The binder covered a largely helical surface of FlgB, a flagellar basal body rod protein from Thalassoglobus. There the target's N-terminal segment lay beside a long C-terminal helix, forming a hydrophobic strip bordered by polar and charged side chains. Nothing was measured: all structures and effects on binding were computed.

Target sequence: MLQFPEHIERVSVLAEVSELRHRVISHNIANVNTPGYQRLDVSFDEHLFKARRQGQASEGAAPSIVQEPGEITKMDGNNVDIDSEIGHLNQNSMVFQMYSQILSTHLNTMRRALGQ

Starting 94-residue minibinder: DHKLKKKKKYAIDEAKDFAKLAEKLVEQVKKSKNKKIKKLIKEIKKVVKEMNKEVKEAEKDDEVDEDKIDKIEEKVDLIADLLIELIPVIANLQ

Modelled complex:
Amino acid sequence: MLQFPEHIERVSVLAEVSELRHRVISHNIANVNTPGYQRLDVSFDEHLFKARRQGQASEGAAPSIVQEPGEITKMDGNNVDIDSEIGHLNQNSMVFQMYSQILSTHLNTMRRALGQ
Amino acid sequence: DHKLKKKKKYAIDEAKDFAKLAEKLVEQVKKSKNKKIKKLIKEIKKVVKEMNKEVKEAEKDDEVDEDKIDKIEEKVDLIADLLIELIPVIANLQ
């Protein structure tokens, strides 16, 4: 049974959440002109997730897609602000890339240790 | 004995790789005036410096000391935690 260091498991979860968030933001952008569309977001509390794994919390720790109020509401009921969503997309892409660098660093270390 | 030598080599390699990663990320934001970033940078630099000293001591010692290996691994975990906290702050600078 292969076990990863705690920090690698943590980064892996955060990278998965970031990947999910990317898809949700992309969906919001794709619906910028859909009448009545309500933007979605990803809810994730890492501290609660960590506490649940230690048996200290009951529920609600997994990442979930939630409907969230936007900064604006248009005349057709749509609450997507395209400039805000693009900003969120860019921020999330940076987060994913940096977590991926941590994972890549770990994998390269393992590869060198195994290839010796 | 053989297992401990592999564990030592892995811990040292991981520590060196994470130190390089930490330096790369800190360099991106070393001129930031953001108080949270400054605090995180200061703490990251402190932990990296301490870890590098422990790595040098471990490299000089032919004997394998599991407590020293564990301390290096603890510092890698701490650096990783600090980097995880820093990453969203960097991303928000756009």

On the binder's first helix, Tyr10, Phe18, Leu21 and Leu25 followed the target from Met110 back to Met98, while Asp17 formed a salt bridge with target Arg112. On its third helix, Ile84 and Ile87 covered target Val11, Val95 and Tyr99.

With phenylalanine in place of Tyr10, methionine in place of Glu14 and phenylalanine in place of Leu21, the first candidate was predicted to perform worse than the starting design. The new side chains could not make the hydrogen bonds from Tyr10 to target His106 or Glu14 to target His7, and a ring replaced the leucine against target Ile102. No reliable pose emerged, and the loss could not be assigned to one change.

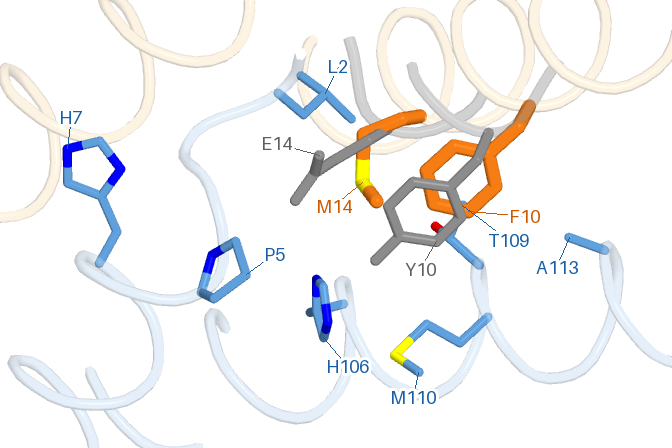
Phenylalanine in place of Tyr10 and methionine in place of Glu14 near target His7, His106 and Thr109, with old side chains gray, new ones orange and target residues blue. These views use one predicted model apiece and draw its polar contacts as dashes; the text counts only contacts that most of the models share.

When asparagine alone was put in place of Tyr10, predicted affinity fell sharply. Tyrosine had lain against target Thr109 and Met110 as well as bonding to His106. The new complex could not be modelled with confidence, but a short polar side chain probably covered that patch poorly.

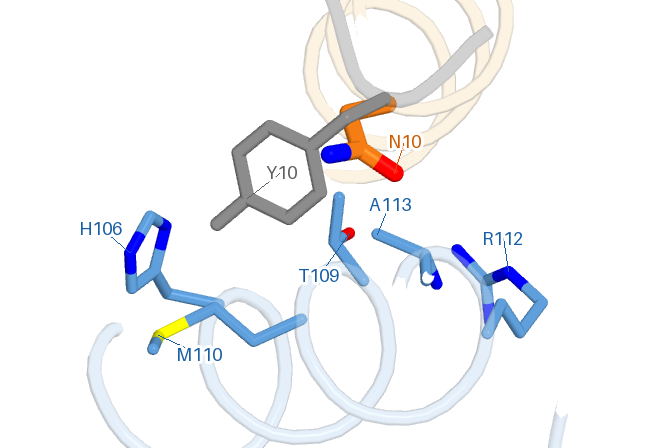
Asparagine in place of Tyr10, with target His106, Thr109 and Met110.

A candidate with glutamine in place of Asp13, leucine in place of Ile90 and isoleucine in place of Ala91 was computed to lower affinity. Gln13 leaned on target Arg112, Leu90 added a backbone hydrogen bond to target Gln91, and Ile91 met target Val95 instead of Gln91 and Met94. Binder Asp81 lost its salt bridge with target Arg10, so the third helix may have settled less favorably. The starting design was retained.

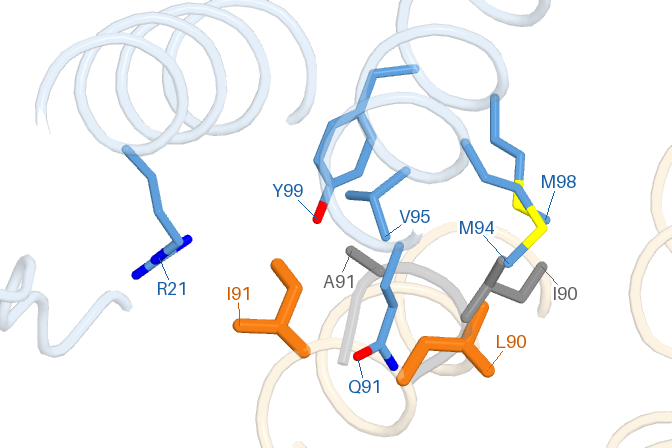
Isoleucine in place of Ala91 and leucine in place of Ile90 near target Gln91, Val95 and Met98, with the old binder laid onto the new pose.

The form with phenylalanine in place of Leu25 was predicted to outperform the starting design. Leucine had reached only target Met98, whereas the ring also reached Gln101 and Ile102, probably burying more of that helix. Binder Glu14 also gained a hydrogen bond to target His106. This became the best design so far.

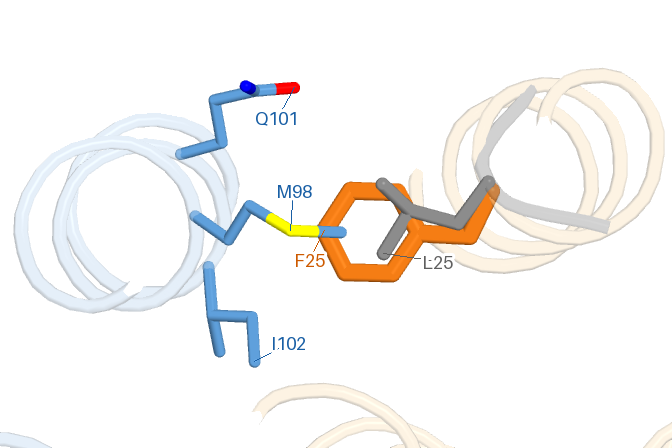
Phenylalanine in place of Leu25, with target Met98, Gln101 and Ile102.

With glutamine in place of Glu14, modelled affinity held. The side chain stayed against target Thr109 but lost the bond to His106, suggesting that this bond contributed little. Like every candidate that merely tied, it was set aside.

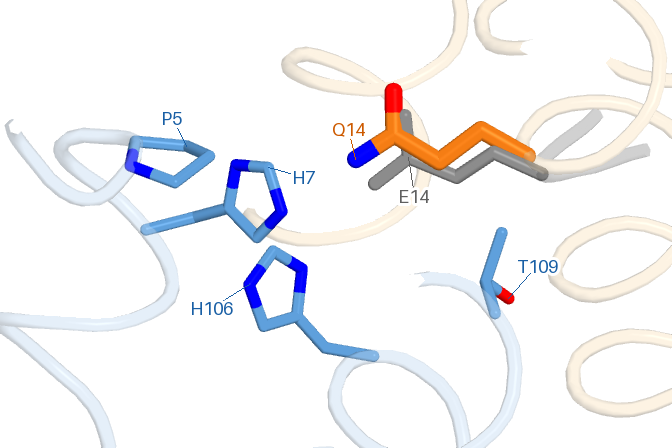
Glutamine in place of Glu14, with target His7, His106 and Thr109.

Glutamate in place of Asp13 was predicted to preserve affinity. Aspartate had only grazed target Thr109 and Arg112, and the longer acid added no more than a brush with target Ala113.

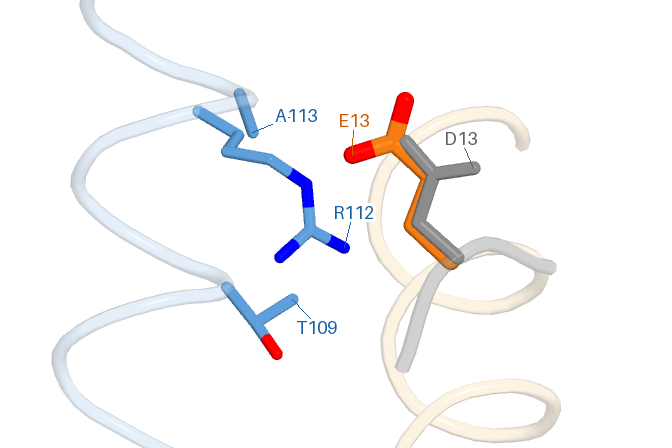
Glutamate in place of Asp13, with target Thr109, Arg112 and Ala113.

A form with glutamate in place of Lys9, phenylalanine in place of Tyr10 and valine in place of Ile90 was modelled on a par with the best design so far. Position 9 lost its hydrogen bond to target Gln116, and position 90 moved from target Met98 to Met94. Phe10 kept tyrosine's contacts with target Thr109, Met110 and Ala113 and added His106, so the hydroxyl appeared dispensable.

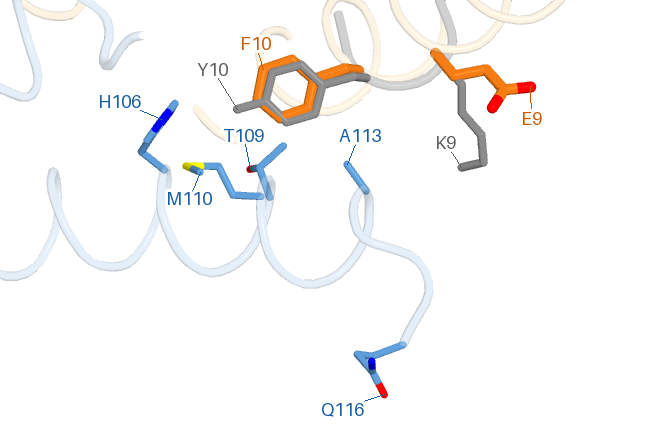
Phenylalanine in place of Tyr10 and glutamate in place of Lys9, with target His106, Met110 and Gln116.

Putting serine in place of Phe25 caused a large fall in predicted affinity. Where the ring had spanned target Met98, Gln101 and Ile102, serine scarcely reached the methionine. Together with the earlier leucine, this suggested that the site rewarded hydrophobic bulk, and Phe25 stayed.

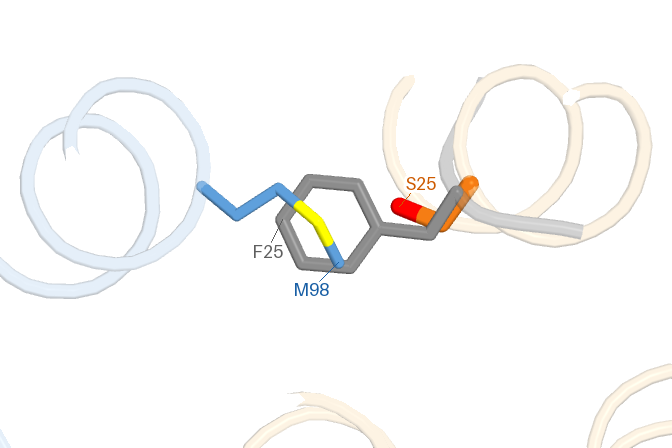
Serine in place of Phe25 near target Met98, with the old binder laid onto the new pose.

Phenylalanine in place of Gln94 was computed to leave affinity about the same. Both side chains rested on target Met94 from the binder's terminal loop, and the ring found no additional partner.

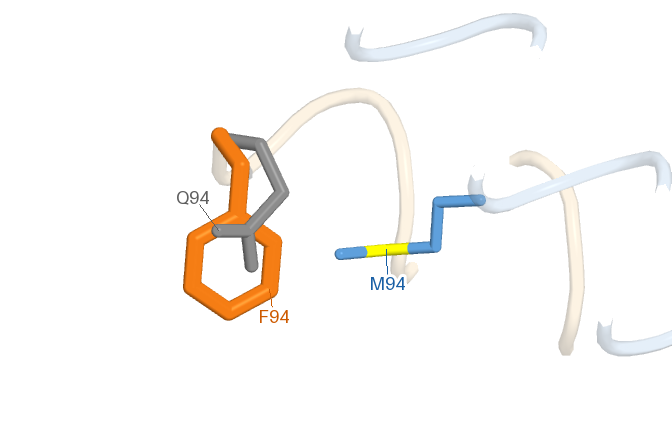
Phenylalanine in place of binder Gln94, with target Met94.

The form with methionine in place of Phe18 was predicted to match the best design so far. Phenylalanine had contacted target His7, Ile102 and Thr105, while methionine only skimmed Thr105. The contacts did not explain why this loss was tolerated.

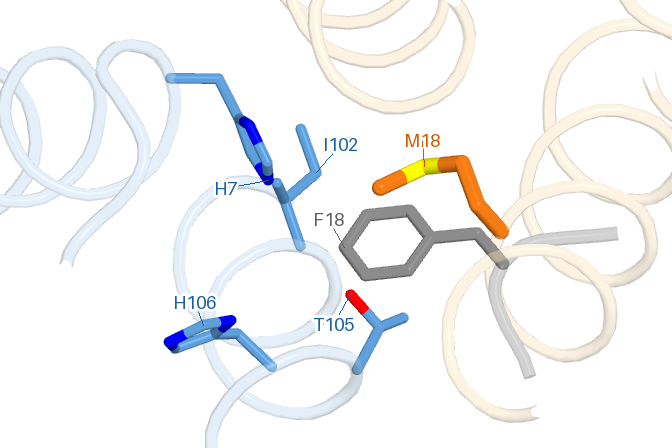
Methionine in place of Phe18, with target His7, Ile102 and Thr105.

When glutamine went in place of Pro88, modelled affinity rose. Proline had made slight contact with target Tyr99, whereas the amide hydrogen-bonded to target Arg10 and Glu46. Glutamine can both accept and donate hydrogen bonds, which plausibly suited these opposite charges, and removing proline may also have steadied the helix. Binder Ile90 and Ala91 gained contacts too, though Glu14, Asp77 and Asp81 lost polar links to target His106, His7 and Arg10, respectively. The change was carried forward.

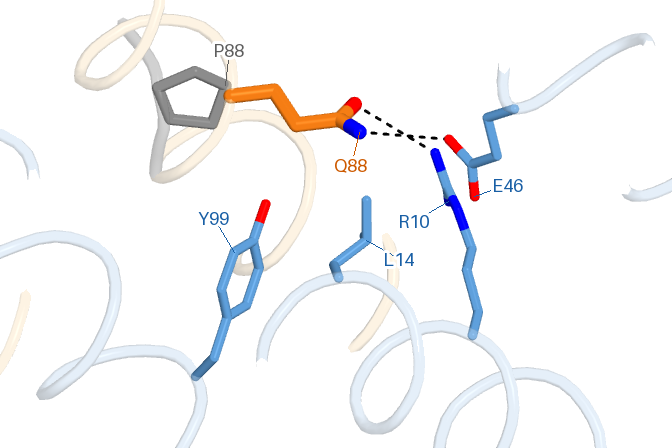
Glutamine in place of Pro88, with target Arg10, Glu46 and Tyr99.

A candidate with leucine in place of Asp13, lysine in place of Glu14 and leucine in place of Ala80 was predicted to enhance affinity. Leu13 settled against target Arg112 and Ala113, where aspartate had hardly engaged. Lys14 and Leu80 kept their predecessors' contacts with target Thr109 and His7, respectively, and both reached target Phe4. Added nonpolar contact from both helices was a likely cause, although no change was tested alone. All three joined the best design so far.

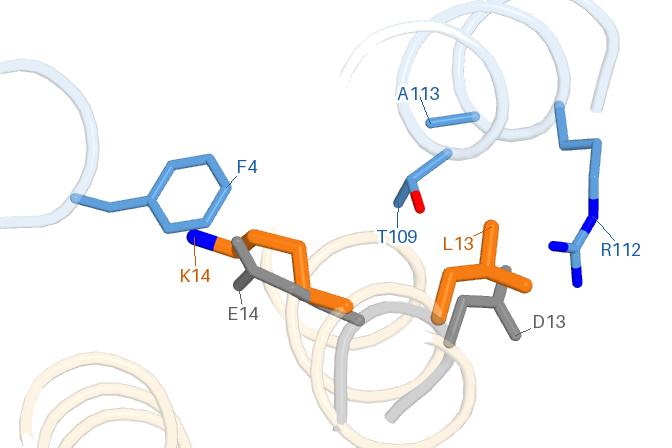
Lysine in place of Glu14 and leucine in place of Asp13, with target Phe4, Thr109, Arg112 and Ala113.

With leucine in place of Tyr10, the binder was expected to perform about as well as the best design so far. Contact shifted from target Thr109 and Ala113 to Met110. Given the asparagine result, hydrophobic character seemed to matter more here than a ring.

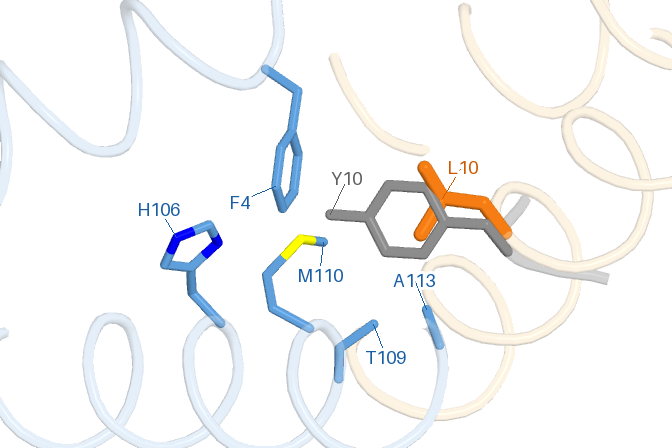
Leucine in place of Tyr10, with target Thr109, Met110 and Ala113.

When the binder took tyrosine in place of Leu21, threonine in place of Asp77 and methionine in place of Ile87, computed affinity fell. Tyr21 gained a hydrogen bond to the backbone of target Met98, Thr77 lacked aspartate's bond to the backbone of target Phe4, and Met87 traded target Val95 for Ile102. Binder Lys24 lost its bond to target Gln101, and binder Phe25 came away from target Gln101 and Ile102. Crowding by the nearby tyrosine was one possible cause, and none of the changes was kept.

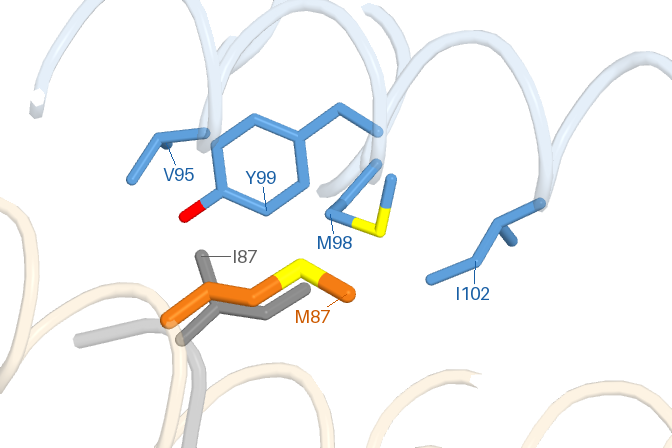
Methionine in place of Ile87, with target Val95, Met98, Tyr99 and Ile102.

Methionine in place of Leu13 was modelled as preserving affinity. It lay against target Arg112 and Ala113 just as leucine had, so either nonpolar chain appeared adequate.

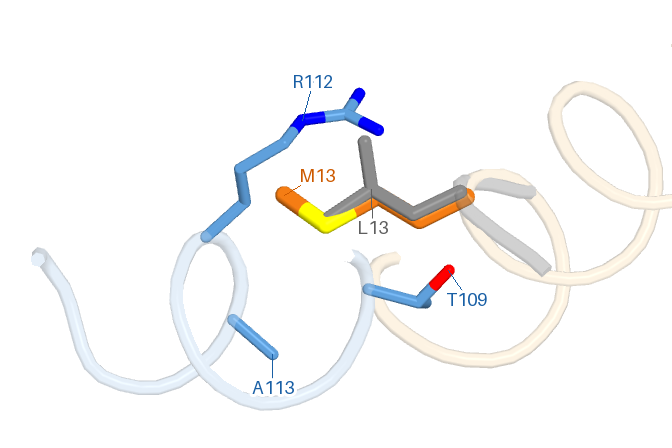
Methionine in place of Leu13, with target Arg112 and Ala113.

A form with arginine in place of Lys6, glycine in place of Lys24 and phenylalanine in place of Leu93 was predicted to be level with the best design so far. Neither residue at position 6 engaged the target consistently. Gly24 gave up the hydrogen bond to target Gln101, and Phe93 lost a backbone bond to target Gln91, suggesting that neither bond was essential.

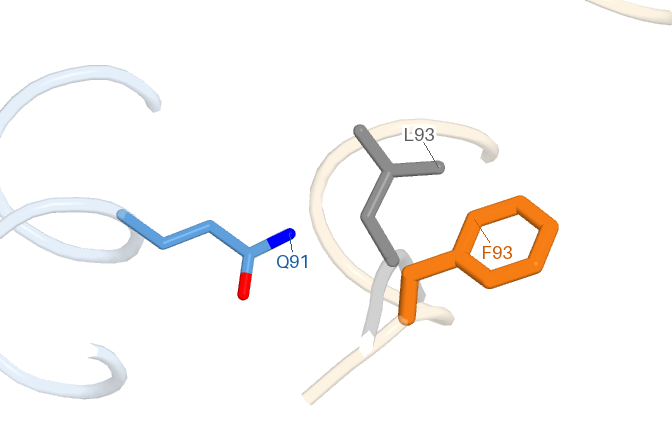
Phenylalanine in place of Leu93, with target Gln91.

With isoleucine in place of Asp81, predicted affinity held. Isoleucine stayed against target His7 without aspartate's hydrogen bond. Small gains and losses elsewhere may have balanced, as binder Leu80 reached target Ile8 while binder Ile84 left target His7.

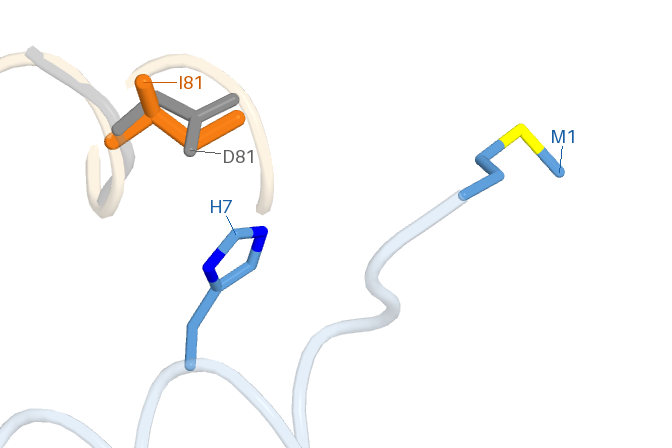
Isoleucine in place of Asp81, with target Met1 and His7.

The best design overall carried Leu13, Lys14, Phe25, Leu80 and Gln88. It was predicted to bind far better than the starting design, with a confidently modelled interface.

Final sequence: DHKLKKKKKYAILKAKDFAKLAEKFVEQVKKSKNKKIKKLIKEIKKVVKEMNKEVKEAEKDDEVDEDKIDKIEEKVDLILDLLIELIQVIANLQ

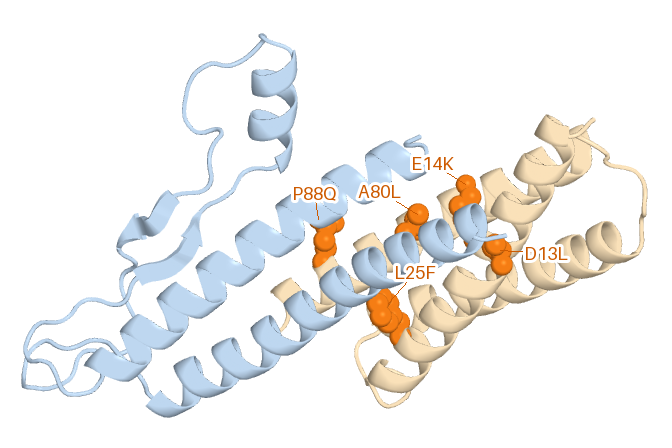
The final complex, with the target pale blue, the binder pale orange and side chains that differ from the start as orange spheres.

The predictions favored hydrophobic cover at two sites on the target's C-terminal helix: a large ring at binder position 25 over target Met98, Gln101 and Ile102, and tyrosine, phenylalanine or leucine at position 10 near target Thr109 and Met110. They also favored glutamine at position 88 facing target Arg10 and, as a group, a nonpolar residue at 13 with Lys14 and Leu80 around target Phe4. Binder Asp17, Ile84 and Ile87 contacted the target in both the starting and final designs, though their separate contributions were untested.

Several hydrogen bonds, including those from binder positions 14, 24 and 81, appeared expendable. The clearest predicted liabilities were small polar side chains at positions 10 and 25. An aromatic residue at 21 and extra bulk at 91 also deserved caution, although each appeared only alongside other changes in candidates predicted to bind less well.